Side-chain recognition between a nanobody and a RelE/ParE family toxin

The target was a type II toxin-antitoxin system RelE/ParE family toxin from Bacillaceae, with the sequence: MHYASEDHSRILLSEEFCVSPQKDKRLGRDEDLLERIASSLDSLDDFGTDKNYYPAGNLEPKGDGWWCLRIRHKNNYWRILFRKVDLKNYGIINIFLKKENKISKRDWDTAKRIAKREGWL

The starting binder was a nanobody, numbered sequentially along its chain: EVQLVESGGGVVQPGGSLRLSCVASRITYGLPLMAWYRQTPGNQRDWLATIAYLGDADYADSVKGRFTVSRDNAKNTVYLQMNSLRPEDTALYYCRDLLFRYWGQGTLVTVSS

Predicted structure:
Amino acid sequence: MHYASEDHSRILLSEEFCVSPQKDKRLGRDEDLLERIASSLDSLDDFGTDKNYYPAGNLEPKGDGWWCLRIRHKNNYWRILFRKVDLKNYGIINIFLKKENKISKRDWDTAKRIAKREGWL
Amino acid sequence: EVQLVESGGGVVQPGGSLRLSCVASRITYGLPLMAWYRQTPGNQRDWLATIAYLGDADYADSVKGRFTVSRDNAKNTVYLQMNSLRPEDTALYYCRDLLFRYWGQGTLVTVSS
């Protein structure tokens, strides 16, 4: 178990993900939310897309090489979209809040633009 | 393993200034969110400032206007510029990677006559 992994060598972060705390201050101020995000990324680094290592519904394939980590925090659903970018590495596309358990067409269009910019398509 | 190493602490007179550095090593990601804390004996660590990847920063009211956080992404380094220091700023100062929850070892700042 790599809950507090010393090295996240399989995780690549998009620029959009890196700037996300500037777009939503909860990502920099809510300690419990940050803990849940960190735990999800630790699991991805350690176990990849093996659903056996994730709570039910928290790792979902979305088709066409897209994947989603779902993070429930209070009454909200946060989503982390990612892709496998090569044999070992995962590209973290973005993080966003959804009150409902659905990813909209706008969210998908945004994710595709980010992935294209990073060269992960 | 990721390591955060603070430096720049020391003894300084009231009204003086210090600049702390925090260097992150063995990083494969961009340090999206970094923070500074301080701790006095017998107390919890107090949040001071947070800095995001492109430099946007937030400060605790107790240090706003006196402390400035900055970063150099090419060096994986964050800084805390502390001005107009007071005896109550005496503490062990820590940097933290908020995304992956690493702590540094701390650097001691003593403000006394």

The site comprised the toxin's N-terminal loop, the strand residue L13 and a helical surface running from E15 to D42. The helices offered nonpolar side chains, including F17, C18, P21 and L34, alongside charged ones such as K25, R29, E35 and D42. All structures and binding outcomes described here came from computation, and none was measured. Each mutant was compared with the template, meaning the best design up to that point.

The first mutant combined Y53F and L54I in the nanobody's CDR2. Y53 had rested against toxin C18, while L54 touched toxin V19 and Q22 and hydrogen-bonded to Q22 through its backbone. The pair was predicted to diminish binding sharply, and no reliable bound arrangement emerged. Removing a hydroxyl and moving a branch closer to the backbone are modest changes, so this loop may have needed a precise fit, but neither replacement could be blamed individually.

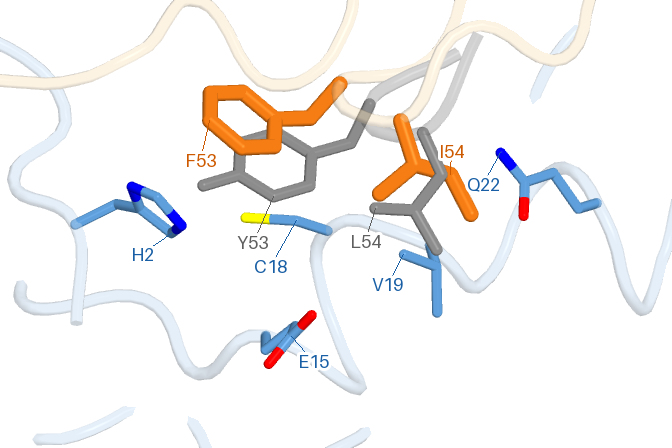
Y53F and L54I near toxin C18, V19 and Q22, with old side chains in gray, new ones in orange and toxin residues in blue. Throughout, dashed lines are the polar contacts of just the one model drawn; a bond that most other predictions lack is treated as absent in the text.

In CDR1, P32I replaced a proline that lay against toxin L13 and C18. This mutant was predicted to bind better and became the template. The isoleucine touched toxin C18 and P21, nanobody R26 formed a backbone hydrogen bond with toxin E6, and nanobody Y29 reached toxin A4, although nanobody L98 left toxin L34. A branched hydrocarbon probably suited the nonpolar helix face, and removing the proline ring may have let the loop settle differently.

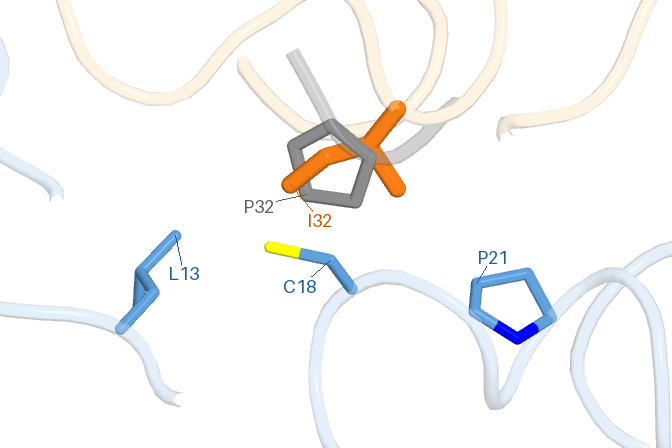
P32I beside toxin L13, C18 and P21.

Y102N altered a CDR3 tyrosine that both touched and hydrogen-bonded to toxin D7. Predicted binding was worse. The asparagine found no lasting partner, and nanobody Y29 and F100 lost their contacts with toxin A4 and H8, while nanobody R96 gained a salt bridge to toxin E31. The hold on the N-terminal loop appeared looser, though the contacts did not establish why asparagine had this effect.

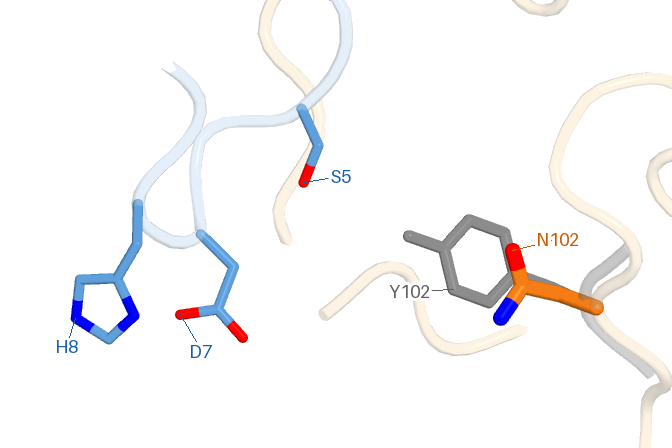
Y102N beside toxin S5, D7 and H8.

The CDR1 leucine changed in L33R had sat among toxin P21, G28 and L34. The replacement was predicted to diminish binding severely, and the complex could not be modelled with confidence. A likely cause was the cost of stripping water from a charged group to place it among nonpolar residues.

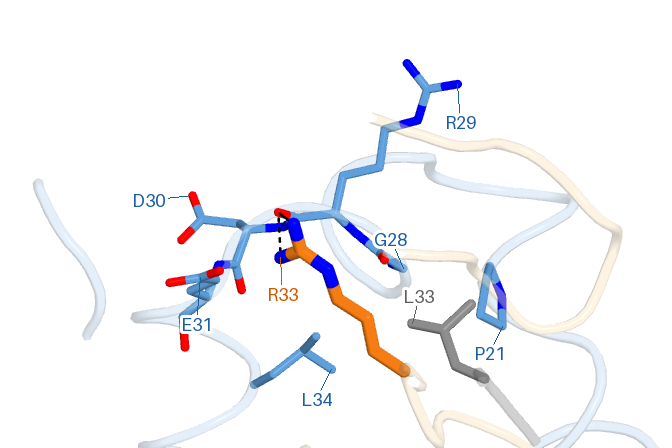
L33R among toxin P21, G28, E31 and L34.

A52S added a hydroxyl to a CDR2 alanine in contact with toxin Q22. The mutant was predicted to bind worse. Serine still touched Q22 but formed no hydrogen bond, while nanobody R26 lost its bond to toxin E6 and nanobody Y29 withdrew from toxin Y3 and L13. An unpartnered polar group may have been unfavorable here and shifted the binder.

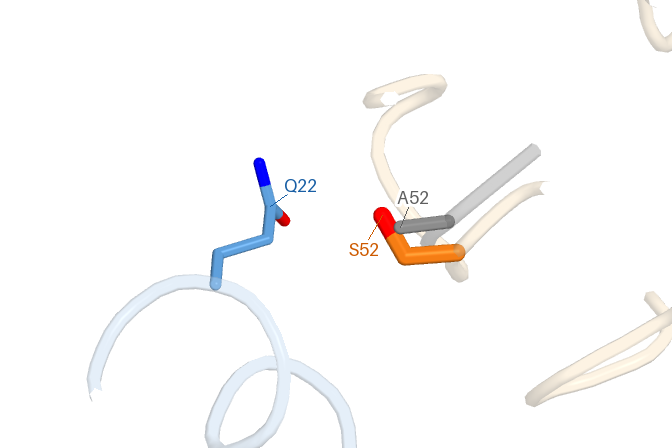
A52S beside toxin Q22.

I32L exchanged the nanobody isoleucine on toxin C18 and P21 for its isomer. This was predicted to diminish binding. Leucine touched toxin F17 and C18 but missed P21. Nanobody L98 regained toxin L34, but the nanobody lost its links to toxin A4, E6 and V19. Since the isomers are equal in size and similarly hydrophobic, the position of the branch probably mattered.

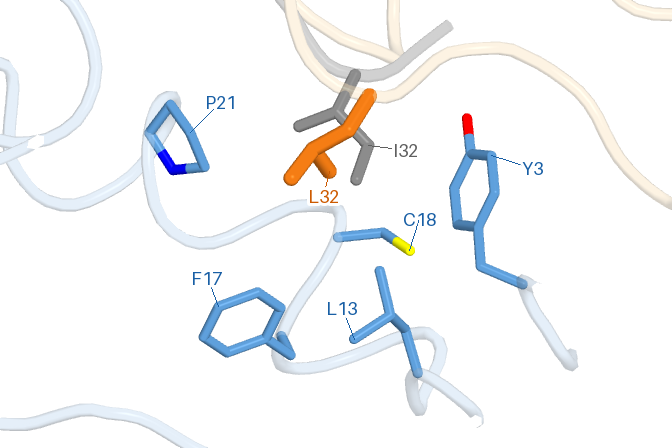
I32L near toxin F17, C18 and P21.

L33D put an acidic side chain in place of the nanobody leucine contacting toxin P21, G28 and L34. The mutant was predicted to bind far worse, with no dependable bound structure. Together with the arginine result, this suggested that the patch rejected charge of either sign.

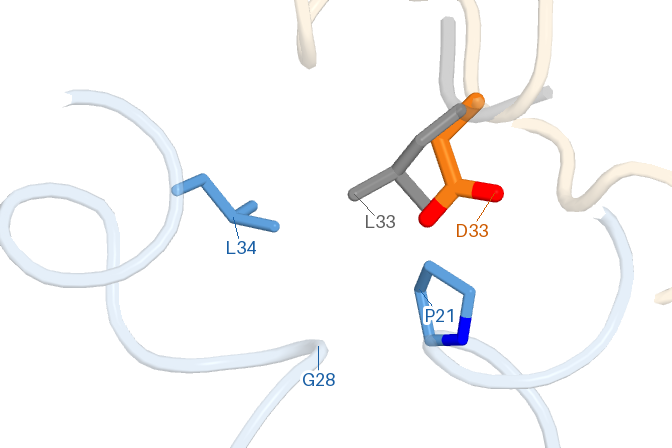
L33D among toxin P21, G28 and L34.

I32V shortened the nanobody side chain lying on toxin C18 and P21 by one carbon. Predicted binding was essentially unchanged, and the template kept its isoleucine. Valine preserved both contacts, and hydrogen bonds appeared from the backbone of nanobody Y53 to toxin Q22 and from nanobody Y102 to toxin S5. Valine and isoleucine both branch at the beta carbon, unlike leucine, so that shape seemed more important than length.

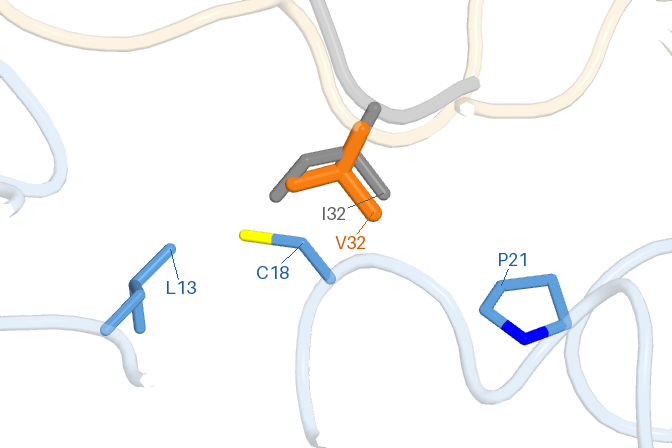
I32V beside toxin L13, C18 and P21.

Another mutant paired L33W in CDR1 with D56Y in CDR2. The leucine had touched toxin P21, G28 and L34, and the aspartate had touched and hydrogen-bonded to toxin Q22. Together the replacements were predicted to boost binding, and both joined I32 in the template. Tryptophan spread across toxin F17, P21, L27 and L34 and hydrogen-bonded to the backbone of toxin C18, while tyrosine covered toxin P21 and Q22.

The nanobody also brought framework residues Y37 and W47 against toxin E31 and R29, and its T50 bonded to the backbone of toxin G28. In exchange, CDR1 gave up the bond to toxin E6, the Y29 contact with toxin L13 and the I32 contact with toxin P21. The broad rings plausibly buried more of the helical surface, though this mutant could not apportion the gain between them.

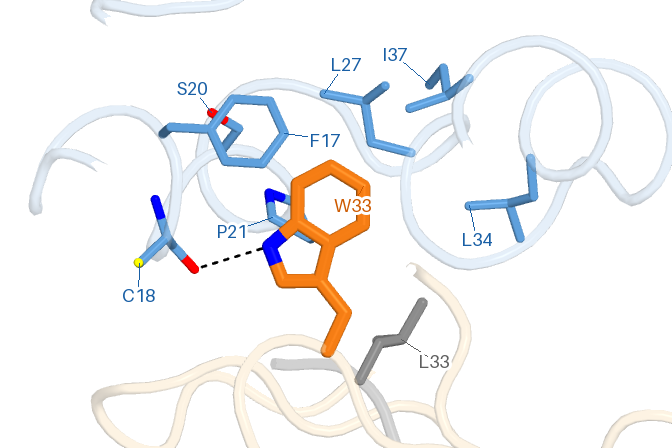
L33W among toxin F17, C18, P21, L27 and L34.

The reversion W33L removed the nanobody indole from toxin F17, P21, L27 and L34 and from the C18 backbone, leaving Y56 in place. It was predicted to bind much worse. Leucine reached only toxin P21; nanobody Y53 also lost toxin H2 and C18, and nanobody R96 lost its salt bridge to toxin E31. This isolated tryptophan as a major contributor in this template, probably because it combined a wide nonpolar face with a ring NH able to donate a hydrogen bond.

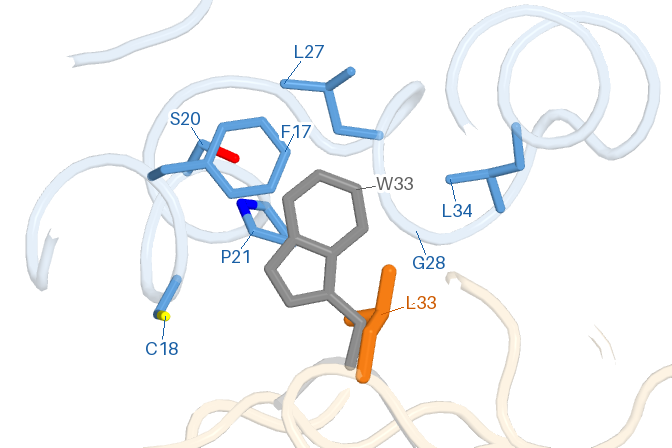
W33L among toxin F17, C18, P21, L27 and L34.

G30P and Y56D were then combined. Nanobody G30, in CDR1, had no persistent contact, whereas Y56 lay on toxin P21 and Q22. The pair was predicted to diminish binding. Proline only grazed toxin H2, and aspartate kept Q22 but lost P21. Uncovering P21 was a plausible cause, although stiffening of CDR1 could also have contributed.

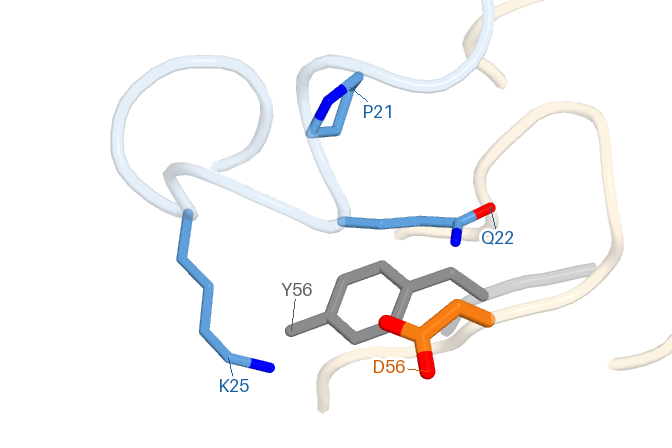
Y56D beside toxin P21, Q22 and K25.

G30P was also paired with W33L, changing the noncontacting glycine along with the tryptophan that spanned toxin F17, C18, P21, L27 and L34. Predicted binding was far worse. Proline had no steady partner, and leucine touched toxin P21, G28 and L34. New contacts from nanobody E1 and L54 to toxin E6 and Q22 came with the loss of those made by nanobody Y37, W47 and T50. Since W33L alone had caused a large predicted drop, the missing indole was probably explanation enough.

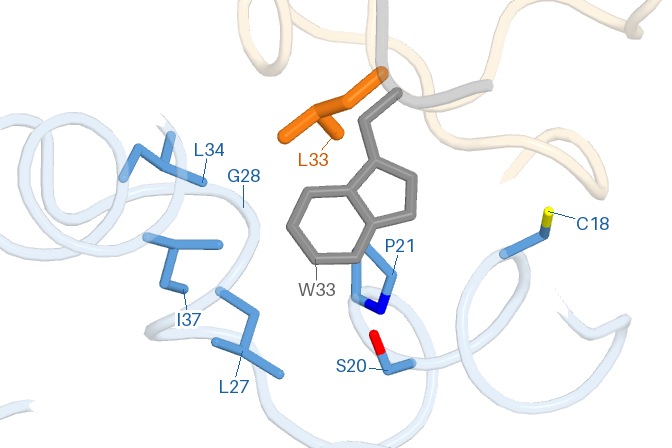
W33L near toxin P21, G28 and L34.

L31N with Y56E changed a CDR1 leucine that had no stable contact and the tyrosine on toxin P21 and Q22. This mutant was predicted to bind worse. Asparagine remained unengaged, glutamate touched only Q22, and nanobody A52 picked up Q22 as well. As with aspartate, the acid left P21 and formed no salt bridge to nearby toxin K25, but the effect of L31N could not be separated out.

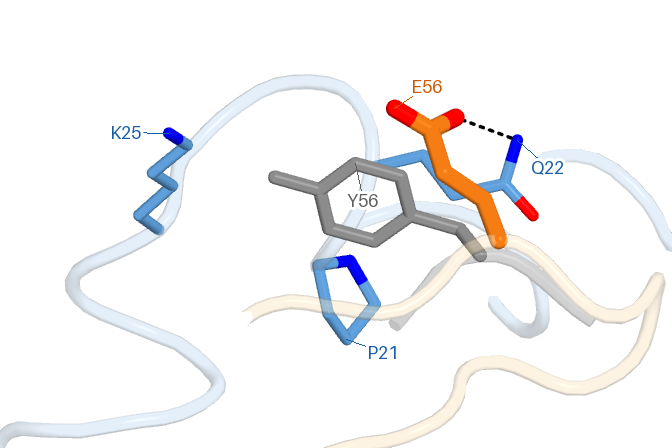
Y56E beside toxin P21, Q22 and K25.

F100A removed a CDR3 ring that rested on toxin A4 and H8. The prediction showed little change in binding, and F100 was retained. Alanine made no lasting contact. Nanobody Y29 left toxin Y3 and A4, nanobody Y53 moved from toxin H2 to Y3, and nanobody I32 gained toxin F17. Packing against the N-terminal loop thus seemed either to contribute little or to be readily compensated.

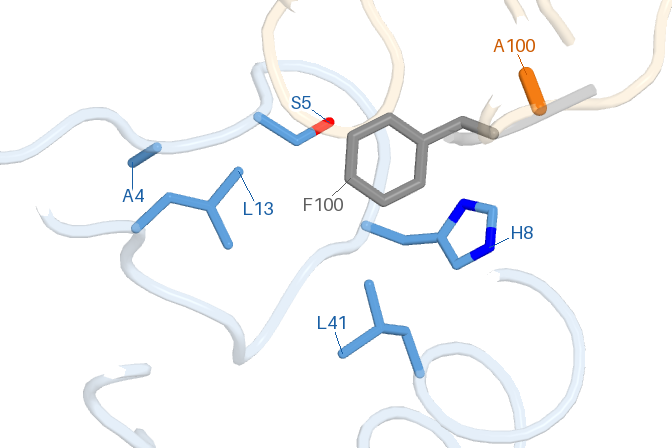
F100A near toxin A4, S5 and H8.

W33F and L99F placed phenylalanines in CDR1 and CDR3. The tryptophan had covered toxin F17, P21, L27 and L34 and bonded to the C18 backbone, and the leucine had also touched toxin F17. The combination was predicted to diminish binding greatly and yielded no credible docked structure. Phenylalanine lacks the indole's reach and hydrogen-bond donor, and a bulkier residue 99 might have crowded F17; either or both could have been responsible.

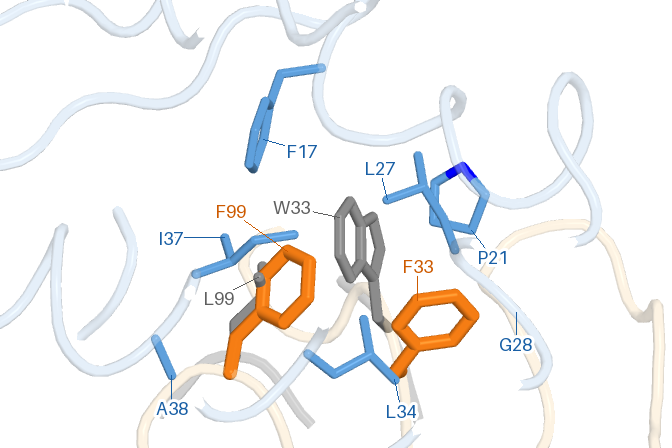
W33F and L99F near toxin F17, P21, L27 and L34.

Y56L, made alone, replaced the nanobody ring on toxin P21 and Q22 with an aliphatic side chain. It was predicted to bind worse. Leucine touched only Q22, which nanobody A52 also contacted. Leucine, aspartate and glutamate had all missed P21, suggesting that hydrophobicity was insufficient and that the flat tyrosine ring, a common partner for proline, supplied the necessary shape.

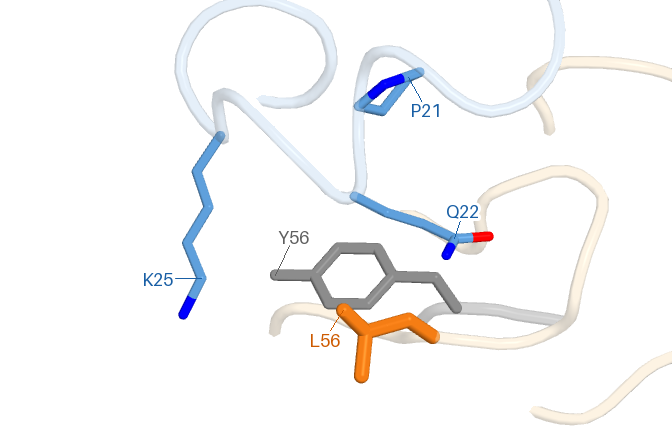
Y56L beside toxin P21, Q22 and K25.

Y102G deleted the CDR3 side chain that touched toxin D7 and hydrogen-bonded to toxin S5 and D7. Predicted binding stayed about the same, and the template was kept. Glycine had no regular partner, while nanobody L54 gained toxin E15. The tyrosine's contacts therefore appeared dispensable here. Asparagine had lost contact too, yet fared worse in an earlier template, a difference the contacts did not explain.

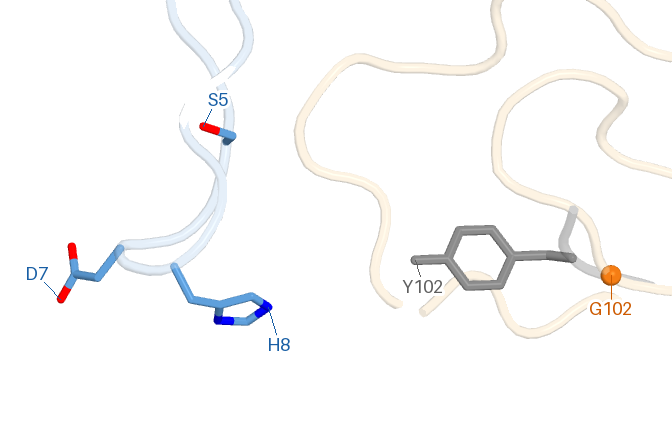
Y102G beside toxin S5, D7 and H8.

The best design overall carried P32I, L33W and D56Y. It was predicted to bind far better than the starting nanobody, with moderate confidence in the modelled interface. Its sequence was: EVQLVESGGGVVQPGGSLRLSCVASRITYGLIWMAWYRQTPGNQRDWLATIAYLGYADYADSVKGRFTVSRDNAKNTVYLQMNSLRPEDTALYYCRDLLFRYWGQGTLVTVSS

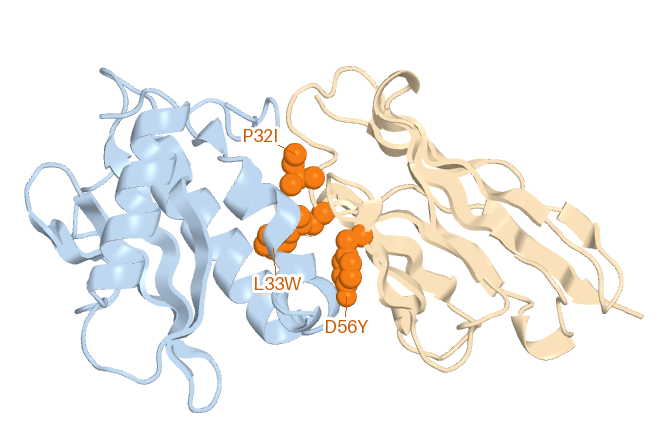
The final complex, with the toxin in pale blue, the nanobody in pale orange and the side chains that differ from the start as orange spheres.

For this toxin, the predictions favored close coverage of the nonpolar helical surface. They favored tryptophan at nanobody position 33, spanning toxin F17, P21, L27 and L34 and bonding to the C18 backbone; a beta-branched isoleucine or valine at 32 against toxin C18; and tyrosine at 56 over toxin P21 and Q22. Salt bridges bordered this core, from nanobody D58 to toxin K25 and R29, R96 to toxin E31, and R101 to toxin E35 and D42, though their importance was untested. Nanobody F100 and Y102, facing the N-terminal loop, could each be trimmed with little predicted effect.

The predictions disfavored charge at nanobody position 33, a return to leucine at 33 or 56, leucine at 32, serine at 52 and, in an earlier template, asparagine at 102. Acids at 56 and the pairs Y53F with L54I and W33F with L99F were also disfavored, on evidence from double mutants only.